User: The target is D-3-phosphoglycerate dehydrogenase from Streptomycetaceae.

Target sequence: MGRLVMPECDGYPHLAELVRRCPGGDAVELHDGPCTTSSQLAERIRGARTVLHFFNGRPLDTDVLRGERPQQVVVAGPAAPVVDVDAARSAGIAVYDVPGLAADSVAEFTLTLLLMLAHRVPTAVGDATGWQPSAGRELTGRLLGIVGWGRIGSRVARLAQGIGMRVAAWSPSLDEDTARAAGVALLPLDTLLGSADAVSLHLRATPQTQEIIDARRLALLGPRALLVNTARAALLDMAELRRRLTAGLLGGVALDVFDVEPLPPGDPLRSHPNALVTPHMAWMTDDAVGRFLAAALAFATSGDAGTGPVRRLV

Starting minibinder: HKTHEERREEALAKFRRSFKETFGSPKGNEIYEFLKDVLLAKLERAKLDGDEEENLAEIQAYLKAIEAER

The predicted pose of the binder on its target:
């Protein structure tokens, strides 16, 4: 087995410690801390057979990868944020990643945001000078609309049912038998948006889903409706969302994702009383990171690409 | 540049069309009963919350739309 190098530990608190705790972690040439320059990256990975990287770290410089040509890059998490997969393919570098292991964390965080919106928690805890209660609304008996049915959307539906919500869903891939088995009503998207008390988005961003919730569909939401997006900002007409929120035409919005990240400090969403904004953190738990690392390390140290959660991209 | 009222009318028309397509499915009556129950509950909560008459009328318009397509 050739050298296995992790050229940086960045993008999560105590990432190096988590790597060292994983089975196979002692086989890693681990560089604790960020890798901030191309020459630093080149020096750290020179002669490596395998480069191990974390998906929330810095993008791996494509020219450095071409020059040093490791046999493979293994990403703990999805590769897209940190590896130009097409460029790696052109250089003869295999790329593996680990998709989908944050689903429980993202689903729990989505419910957290929904409950905080409904109970007006951010208003109550955000102002140290006021100490004033803010009346909320129960979610029990209310309808949650799930837009996008996959690993995360189905988990959110089950969690919402656990607190007594009714659930309807729409997704390109969702059929009636699957929805029935999950105890959810399958509705056309426009019907779902018009009838739901709260809507949560769980679609992939693709050309087909770009602003799928456009100005017309935002208008289907009632003036007291809650909207949660822990998926992708590209799914929403963000300008229209901001306008409707400012005009009092939406009950509240919780956003973990934005067109520009980080969300600028002066952005009105940071202080709007009916907006709850978080810095793209729905995936951020030791549990999810541990699963990403364990899967990536098991593959990188054994070479077994078999039935595990590791995906070969090129 | 559309007013709020014009956008609401367009939204209701799209909802009505979308529901009509749903009702034609093998489960159309079950979907009708589900939506009726949801919208009635939504209306009752809006009344208890003291919502504006315009917003109450919007929920009632959706109820009327699903009843008309039954």
């Amino acid at each position: 087995m050739g050298r296995l190098v992790m050229p940086e530990c960045d993008g999560y608190p105590h990432l190096a410690e988590l790597v060292r705790r994983c089975p196979g972690g002692d086989a890693v040439e681990l560089h604790d801390g960020p890798c901030t320059t191309s020459s630093q990256l080149a020096e750290r990975i020179r002669g490596a057979r395998t480069v191990l990287h974390f998906f929330n770290g810095r993008p791996l410089d494509t020219d450095v990868l071409r020059g040093e040509r490791p046999q493979q890059v293994v990403v703990a998490g999805p590769a897209a944020p940190v590896v130009d997969v097409d460029a790696a393919r052109s250089a003869g570098i295999a790329v593996y990643d680990v998709p989908g292991l944050a689903a429980d964390s993202v689903a729990e965080f989505t419910l957290t945001l929904l409950l905080m919106l409904a109970h007006r928690v951010p208003t109550a805890v955000g102002d140290a000078t006021g100490w004033q209660p803010s009346a909320g609304r129960e979610l029990t008996g209310r309808l949650l609309g799930i837009v996008g049915w996959g690993r995360i959307g189905s988990r959110v539906a089950r969690l919402a049912q656990g607190i007594g919500m009714r659930v309807a869903a729409w997704s390109p891939s969702l059929d009636e038998d699957t929805a029935r088995a999950a105890g959810v009503a399958l509705l056309p998207l426009d019907t779902l948006l018009g009838s739901a008390d709260a809507v949560s988005l769980h679609l992939r961003a693709t050309p087909q889903t770009q602003e799928i919730i456009d100005a017309r569909r935002l208008a289907l939401l009632g003036p007291r409706a809650l909207l949660v997006n822990t998926a992708r900002a590209a799914l929403l007409d963000m300008a229209e969302l901001r306008r409707r929120l400012t005009a009092g035409l939406l009950g509240g919005v919780a956003l973990d994702v934005f067109d520009v990240e980080p969300l600028p400090p002066g952005d009105p969403l940071r202080s709007h009383p009916n907006a709850l904004v978080t810095p793209h953190m729905a995936w951020m738990t030791d549990d999810a990171v541990g699963r990403f690392l364990a899967a990536a390390l098991a593959f990188a140290t054994s070479g077994d690409a078999g039935t595990g959660p590791v995906r070969r991209l090129v | 540049h559309k007013t709020h009222e014009e956008r609401r009318e367009e939204a209701l028309a799209k909802f009505r069309r979308s529901f009509k397509e749903t009702f034609g499915s093998p489960k159309g009556n079950e979907i009708y009963e589900f939506l009726k129950d949801v919208l009635l509950a939504k209306l009752e909560r809006a009344k208890l919350d003291g919502d504006e008459e315009e917003n109450l009328a919007e929920i009632q318009a959706y109820l009327k739309a699903i009843e008309a397509e039954r």

Expert: Every structure and outcome here comes from computational prediction, with no binding measured.

User: The first variant has binder mutations A65→G and E69→D, in helix 3. Neither original residue keeps contact with the target. What happens?

Expert: Predicted affinity decreases, and the binder cannot be placed reliably. Glycine and aspartate both favor helices less than the residues they replace, which may matter here.

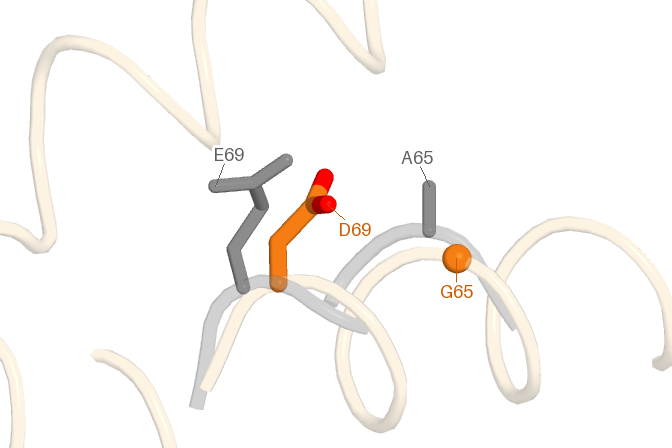
A65→G and E69→D, with no target residue close enough to draw; close-ups show old side chains in gray, new ones in orange and target residues in blue. Here and below, any dashes link polar atoms that lie close in one sampled model; the text follows the consensus of the predictions, so the two can differ.

User: What about L35→R and L39→M in helix 2? L35 rests on target L187 and T191, and L39 on target S195.

Expert: The variant ranks far worse, with no dependable binding mode. A charge against nonpolar L187 is a plausible cause, though L39→M could contribute.

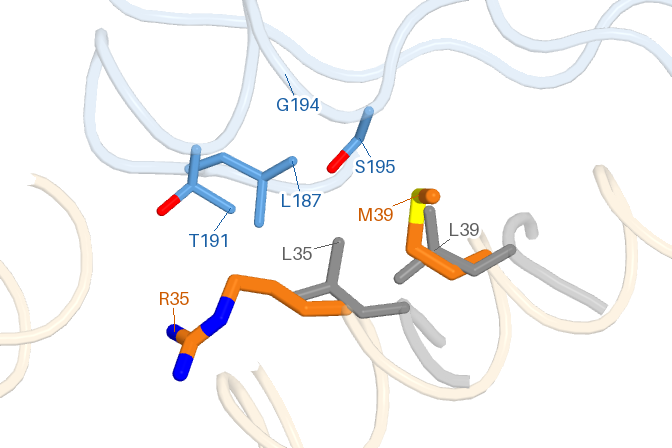
L35→R and L39→M near target L187, T191 and S195.

User: Next are F15→Y and N55→D. F15, in helix 1, meets target T191 and G194; N55, in helix 3, meets target P223.

Expert: The pair is predicted to impair binding and leaves the placement uncertain. The added hydroxyl or charge may be costly to bury.

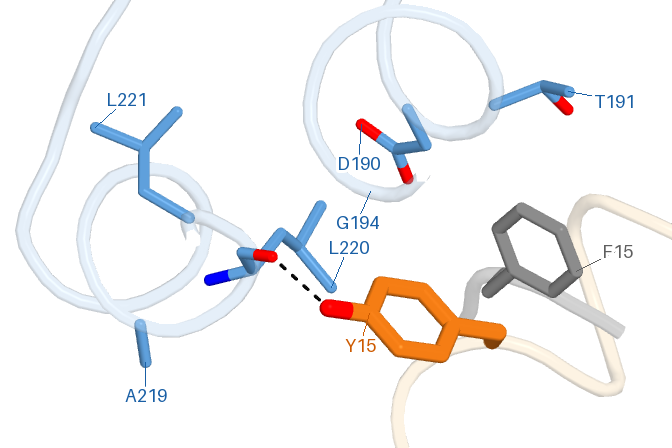
F15→Y near target T191, G194 and L220.

User: And E54→I with Y62→F, in helix 3? E54 has no lasting target contact, while Y62 grazes target G194 and L220.

Expert: Predicted affinity increases greatly, and this becomes the parent sequence. I54 lies against target P223 and R224, and F62 against S195. The binder shifts: its H4 loses target L249, its F23 reaches target P188, and its K42 forms a salt bridge with target D197. A more nonpolar helix 3 probably seats better, though neither mutation is tested alone.

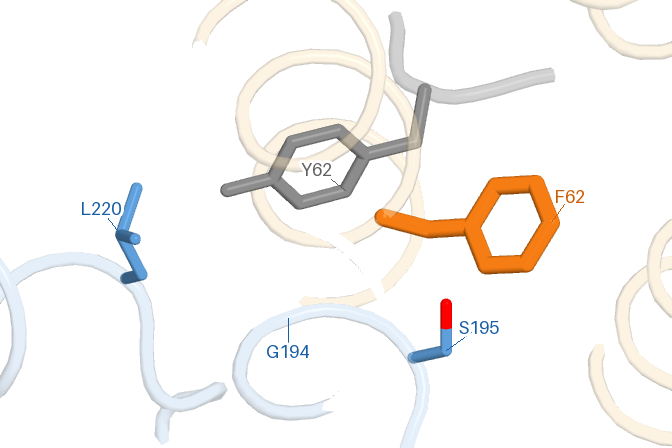
Y62→F near target G194, S195 and L220.

User: Now F34→M and D51→F. F34, in helix 2, covers target L143, R166, A168 and A185; D51, in a loop, brushes target R224.

Expert: This is computed to be strongly unfavorable, and no clear pose emerges. Methionine may cover that largely nonpolar patch less well than a ring, or phenylalanine may disturb the loop.

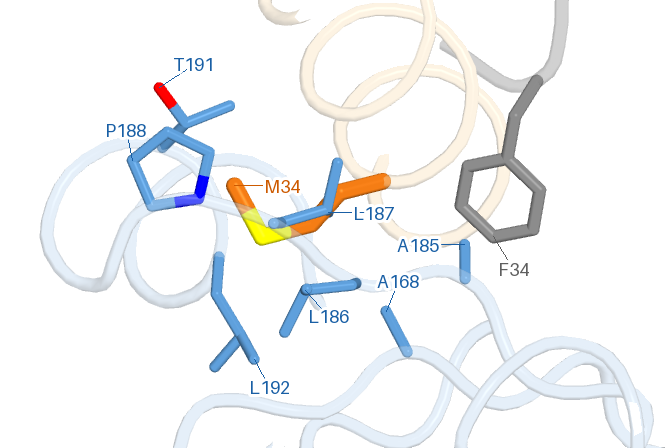
F34→M, with the variant laid onto the parent's pose, near target A168, A185 and L187.

User: How about F23→V and L35→W? F23, in helix 1, leans on target P188, and L35 on target L187 and T191.

Expert: The variant ranks much worse and cannot be positioned with confidence. Valine may fall short of the proline, and tryptophan may overfill the leucine's space.

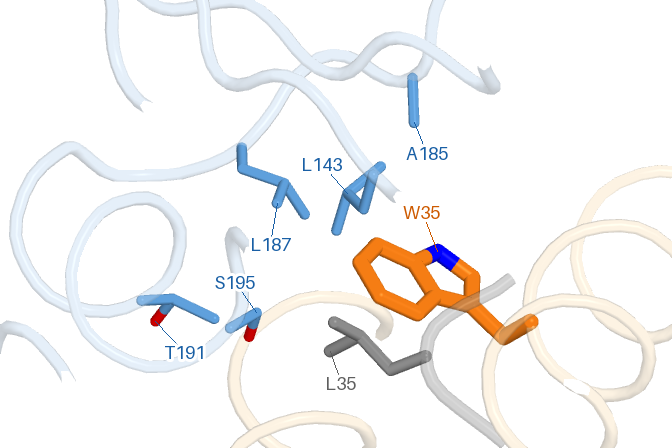
L35→W near target L187, T191 and S195.

User: What do I54→H and E58→D do? Both helix 3 residues lie against target P223 and R224, and E58 forms a salt bridge with R224.

Expert: Predicted affinity decreases sharply. Neither new residue holds the target, and the binder shifts, regaining its early helix 1 contacts while F23 leaves target P188. This suggests that the hold on the P223–R224 loop helps set the orientation.

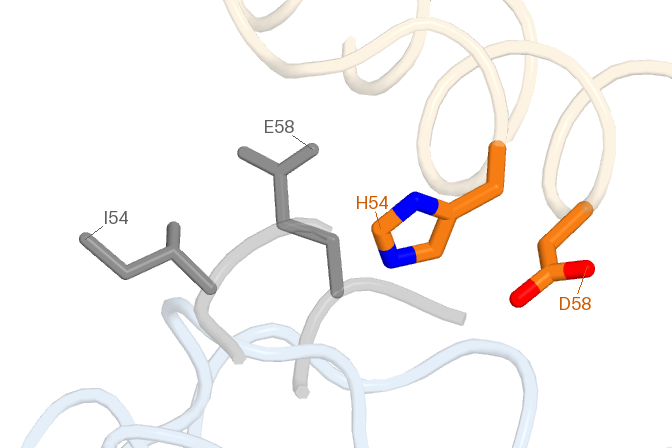
I54→H and E58→D, with the parent laid onto the new pose and no target residue close enough to draw.

User: And L35→H with K64→R? L35 contacts target L187 and T191; K64, in helix 3, contacts target L220.

Expert: They are predicted to impair binding severely, and the pose is unresolved. With arginine, tryptophan and histidine all in poorly ranked variants, position 35 seems to prefer leucine, although each had a companion mutation.

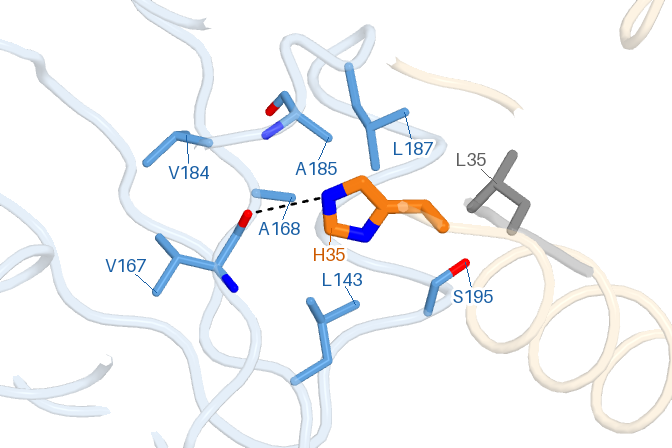
L35→H near target L143, L187 and S195.

User: Suppose K64→R comes with I31→M instead. K64 touches target L220, and I31, in helix 2, touches target L187.

Expert: That ranks better, so both mutations enter the parent sequence. M31 spans target L187 and P188, binder F34 gains L187, and R64 only skims target A219. Methionine's longer reach plausibly improves nonpolar packing, but its share is not isolated. Since R64 is tolerated here, H35 looks the likelier problem in the previous variant.

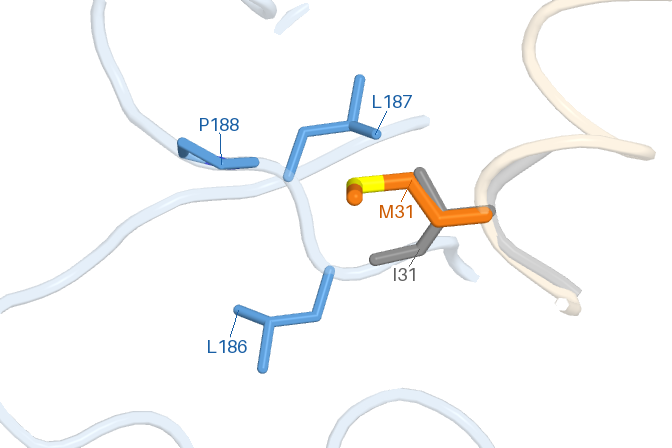
I31→M near target L186, L187 and P188.

User: What about D49→S and I54→E? D49, in the loop, forms a salt bridge with target R224, and I54 rests on P223 and R224.

Expert: Predicted affinity is essentially unchanged, and the parent sequence stays. S49 hardly reaches R224, while E54 pairs with its charge but loses P223. One salt bridge may substitute for the other. Glutamate's return also hints that Y62→F mattered in the earlier gain.

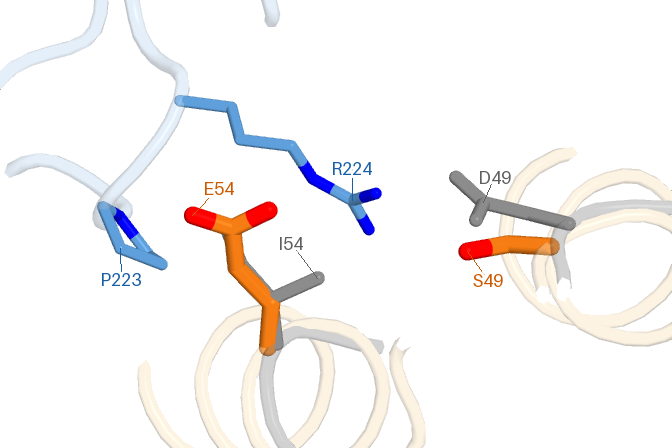
D49→S and I54→E near target P223 and R224.

User: Next, R45→M and I54→D. R45, in helix 2, sits against the like-charged target R142; I54 meets target P223 and R224.

Expert: The combination is computed to be highly unfavorable, with no trustworthy pose. Aspartate is shorter and a poorer helix former than the tolerated glutamate. Methionine also cannot make the salt bridge to target D197 that R45 has in the starting design.

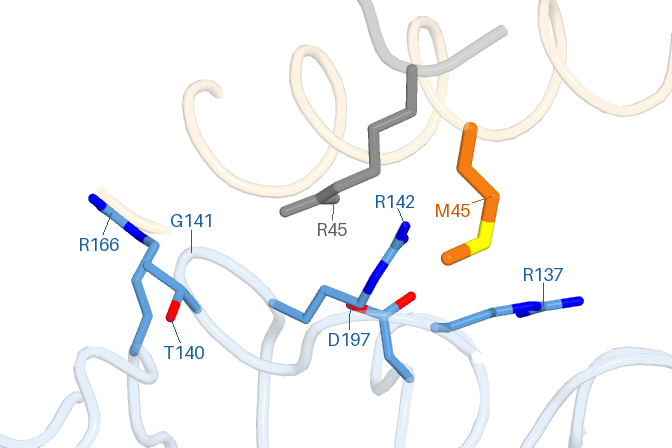
R45→M near target R142, R166 and D197.

User: And R45→E with A65→Y? R45 neighbors target R142. A65 now nestles against target T191 and G194, its backbone hydrogen bonding to T191.

Expert: This ranks far worse, and the binder's position is unclear. Tyrosine probably cannot fit so close an approach, and glutamate, though complementary to R142, could repel target D197.

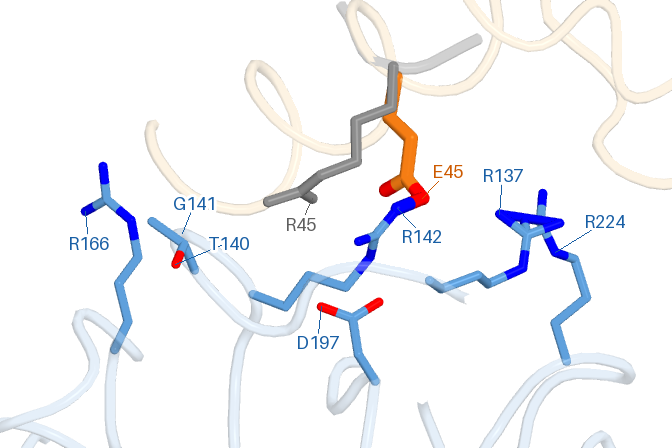
R45→E near target R137, R142 and D197.

User: What does E58→D do alone? E58 forms a salt bridge with target R137 and lies along P223 and R224.

Expert: Predicted affinity decreases. D58 touches P223 and pairs with R224, but loses R137, and binder A65 loses its hydrogen bond to target T191. The charge is preserved, so side-chain length probably matters.

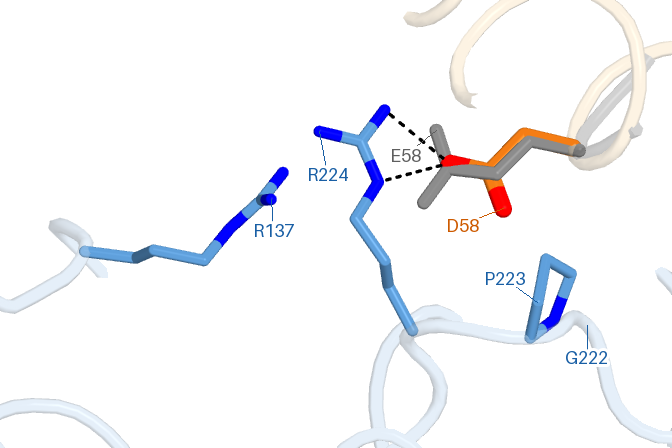
E58→D near target R137, P223 and R224.

User: Then D49→N with E58→Q? D49 pairs with target R224; E58 pairs with R137 and touches P223 and R224.

Expert: These are predicted to impair binding. Q58 still lies along P223 and R224, but both salt bridges vanish, as does the A65 hydrogen bond. The target's arginines appear to want negative charge as well as reach.

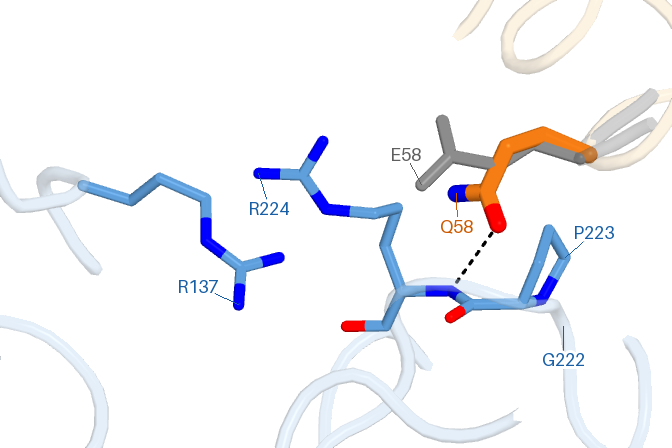
E58→Q near target R137, P223 and R224.

User: What about A65→G by itself? A65 contacts target T191 and G194, with a backbone hydrogen bond to T191.

Expert: It is computed to be favorable and joins the parent sequence. G65 adds a backbone-to-backbone hydrogen bond with T191, and binder F62 makes one with G194, although binder E69 loses a bond to T191. Removing the methyl probably lets the helices draw closer. In the first variant, position 65 started away from the target and E69→D came along too, which may explain the difference.

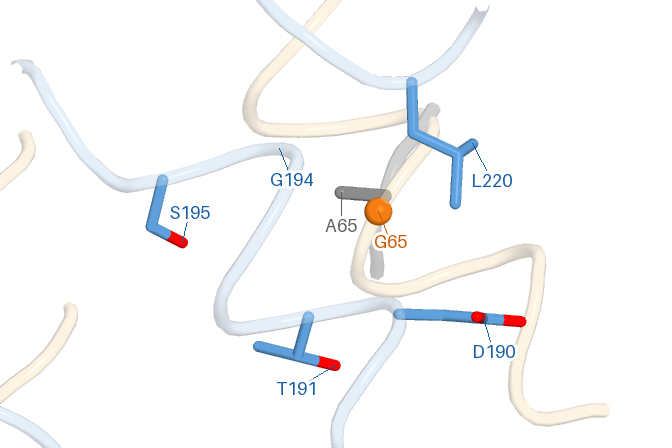
A65→G near target T191, G194 and S195.

User: Now E30→L and L35→F, in helix 2. E30 forms a salt bridge with target R180; L35 rests on target L187 and T191.

Expert: Predicted affinity decreases steeply. L30 loses touch with the target, while F35 keeps the leucine's partners. The missing salt bridge may be responsible, or the ring may fit poorly despite those contacts.

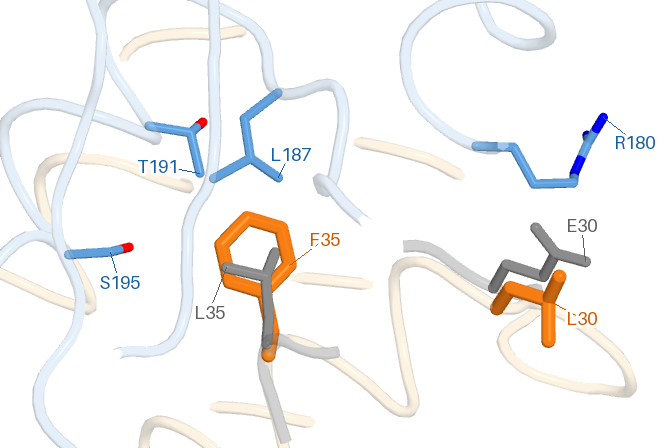
E30→L and L35→F near target R180, L187 and T191.

User: And D49→S with E69→D? D49 pairs with target R224. E69 touches target P188 and the like-charged D190, and hydrogen bonds to the backbone of D190 and T191.

Expert: The variant ranks much worse. D69 keeps those contacts and adds a hydrogen bond to T191, but S49 disengages, I54 loses target P223, and G65 loses a bond to T191. This time no E54 replaces the lost salt bridge, and the shorter aspartate may also displace helix 3.

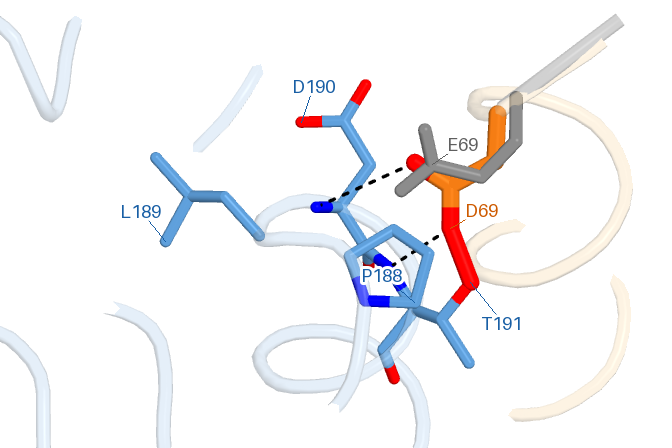
E69→D near target P188, D190 and T191.

User: Which design is best overall, and what does this target want?

Expert: The best carries I31→M, E54→I, Y62→F, K64→R and A65→G. It ranks far better than the start, with a confidently predicted interface.

Final sequence: HKTHEERREEALAKFRRSFKETFGSPKGNEMYEFLKDVLLAKLERAKLDGDEEINLAEIQAFLRGIEAER

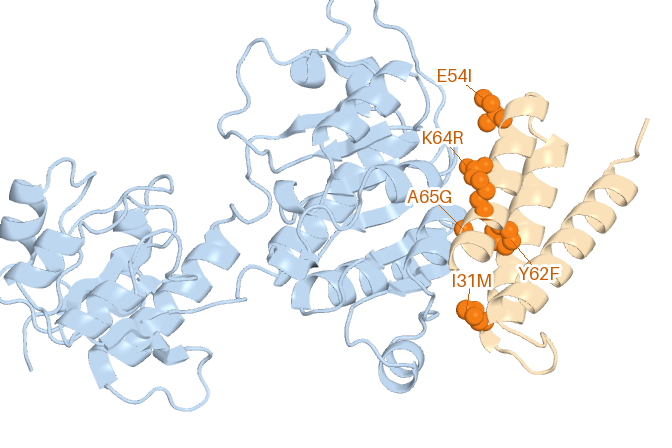
The final complex, with the target pale blue, the binder pale orange and side chains that differ from the start as orange spheres.

The predictions favor nonpolar binder residues over target L143, A168, A185, L187 and P188: F23, M31, F34, L35 and V38. Helix 3 does best close to target T191, G194 and S195, with phenylalanine at 62 and, in this pose, glycine at 65. Binder position 54, beside target P223 and R224, accepts isoleucine, or glutamate when paired with S49.

Around this core, the predictions favor complementary charges: binder E30 for target R180, D49 and E58 for target R224 and its neighbor R137, and K42 and R45 for target D197. They argue against shortening E58 and, less directly because the mutations came in pairs, against polar or aromatic residues at 35, bulk at 65, aspartate at 54 or 69, and removing salt bridges without replacement.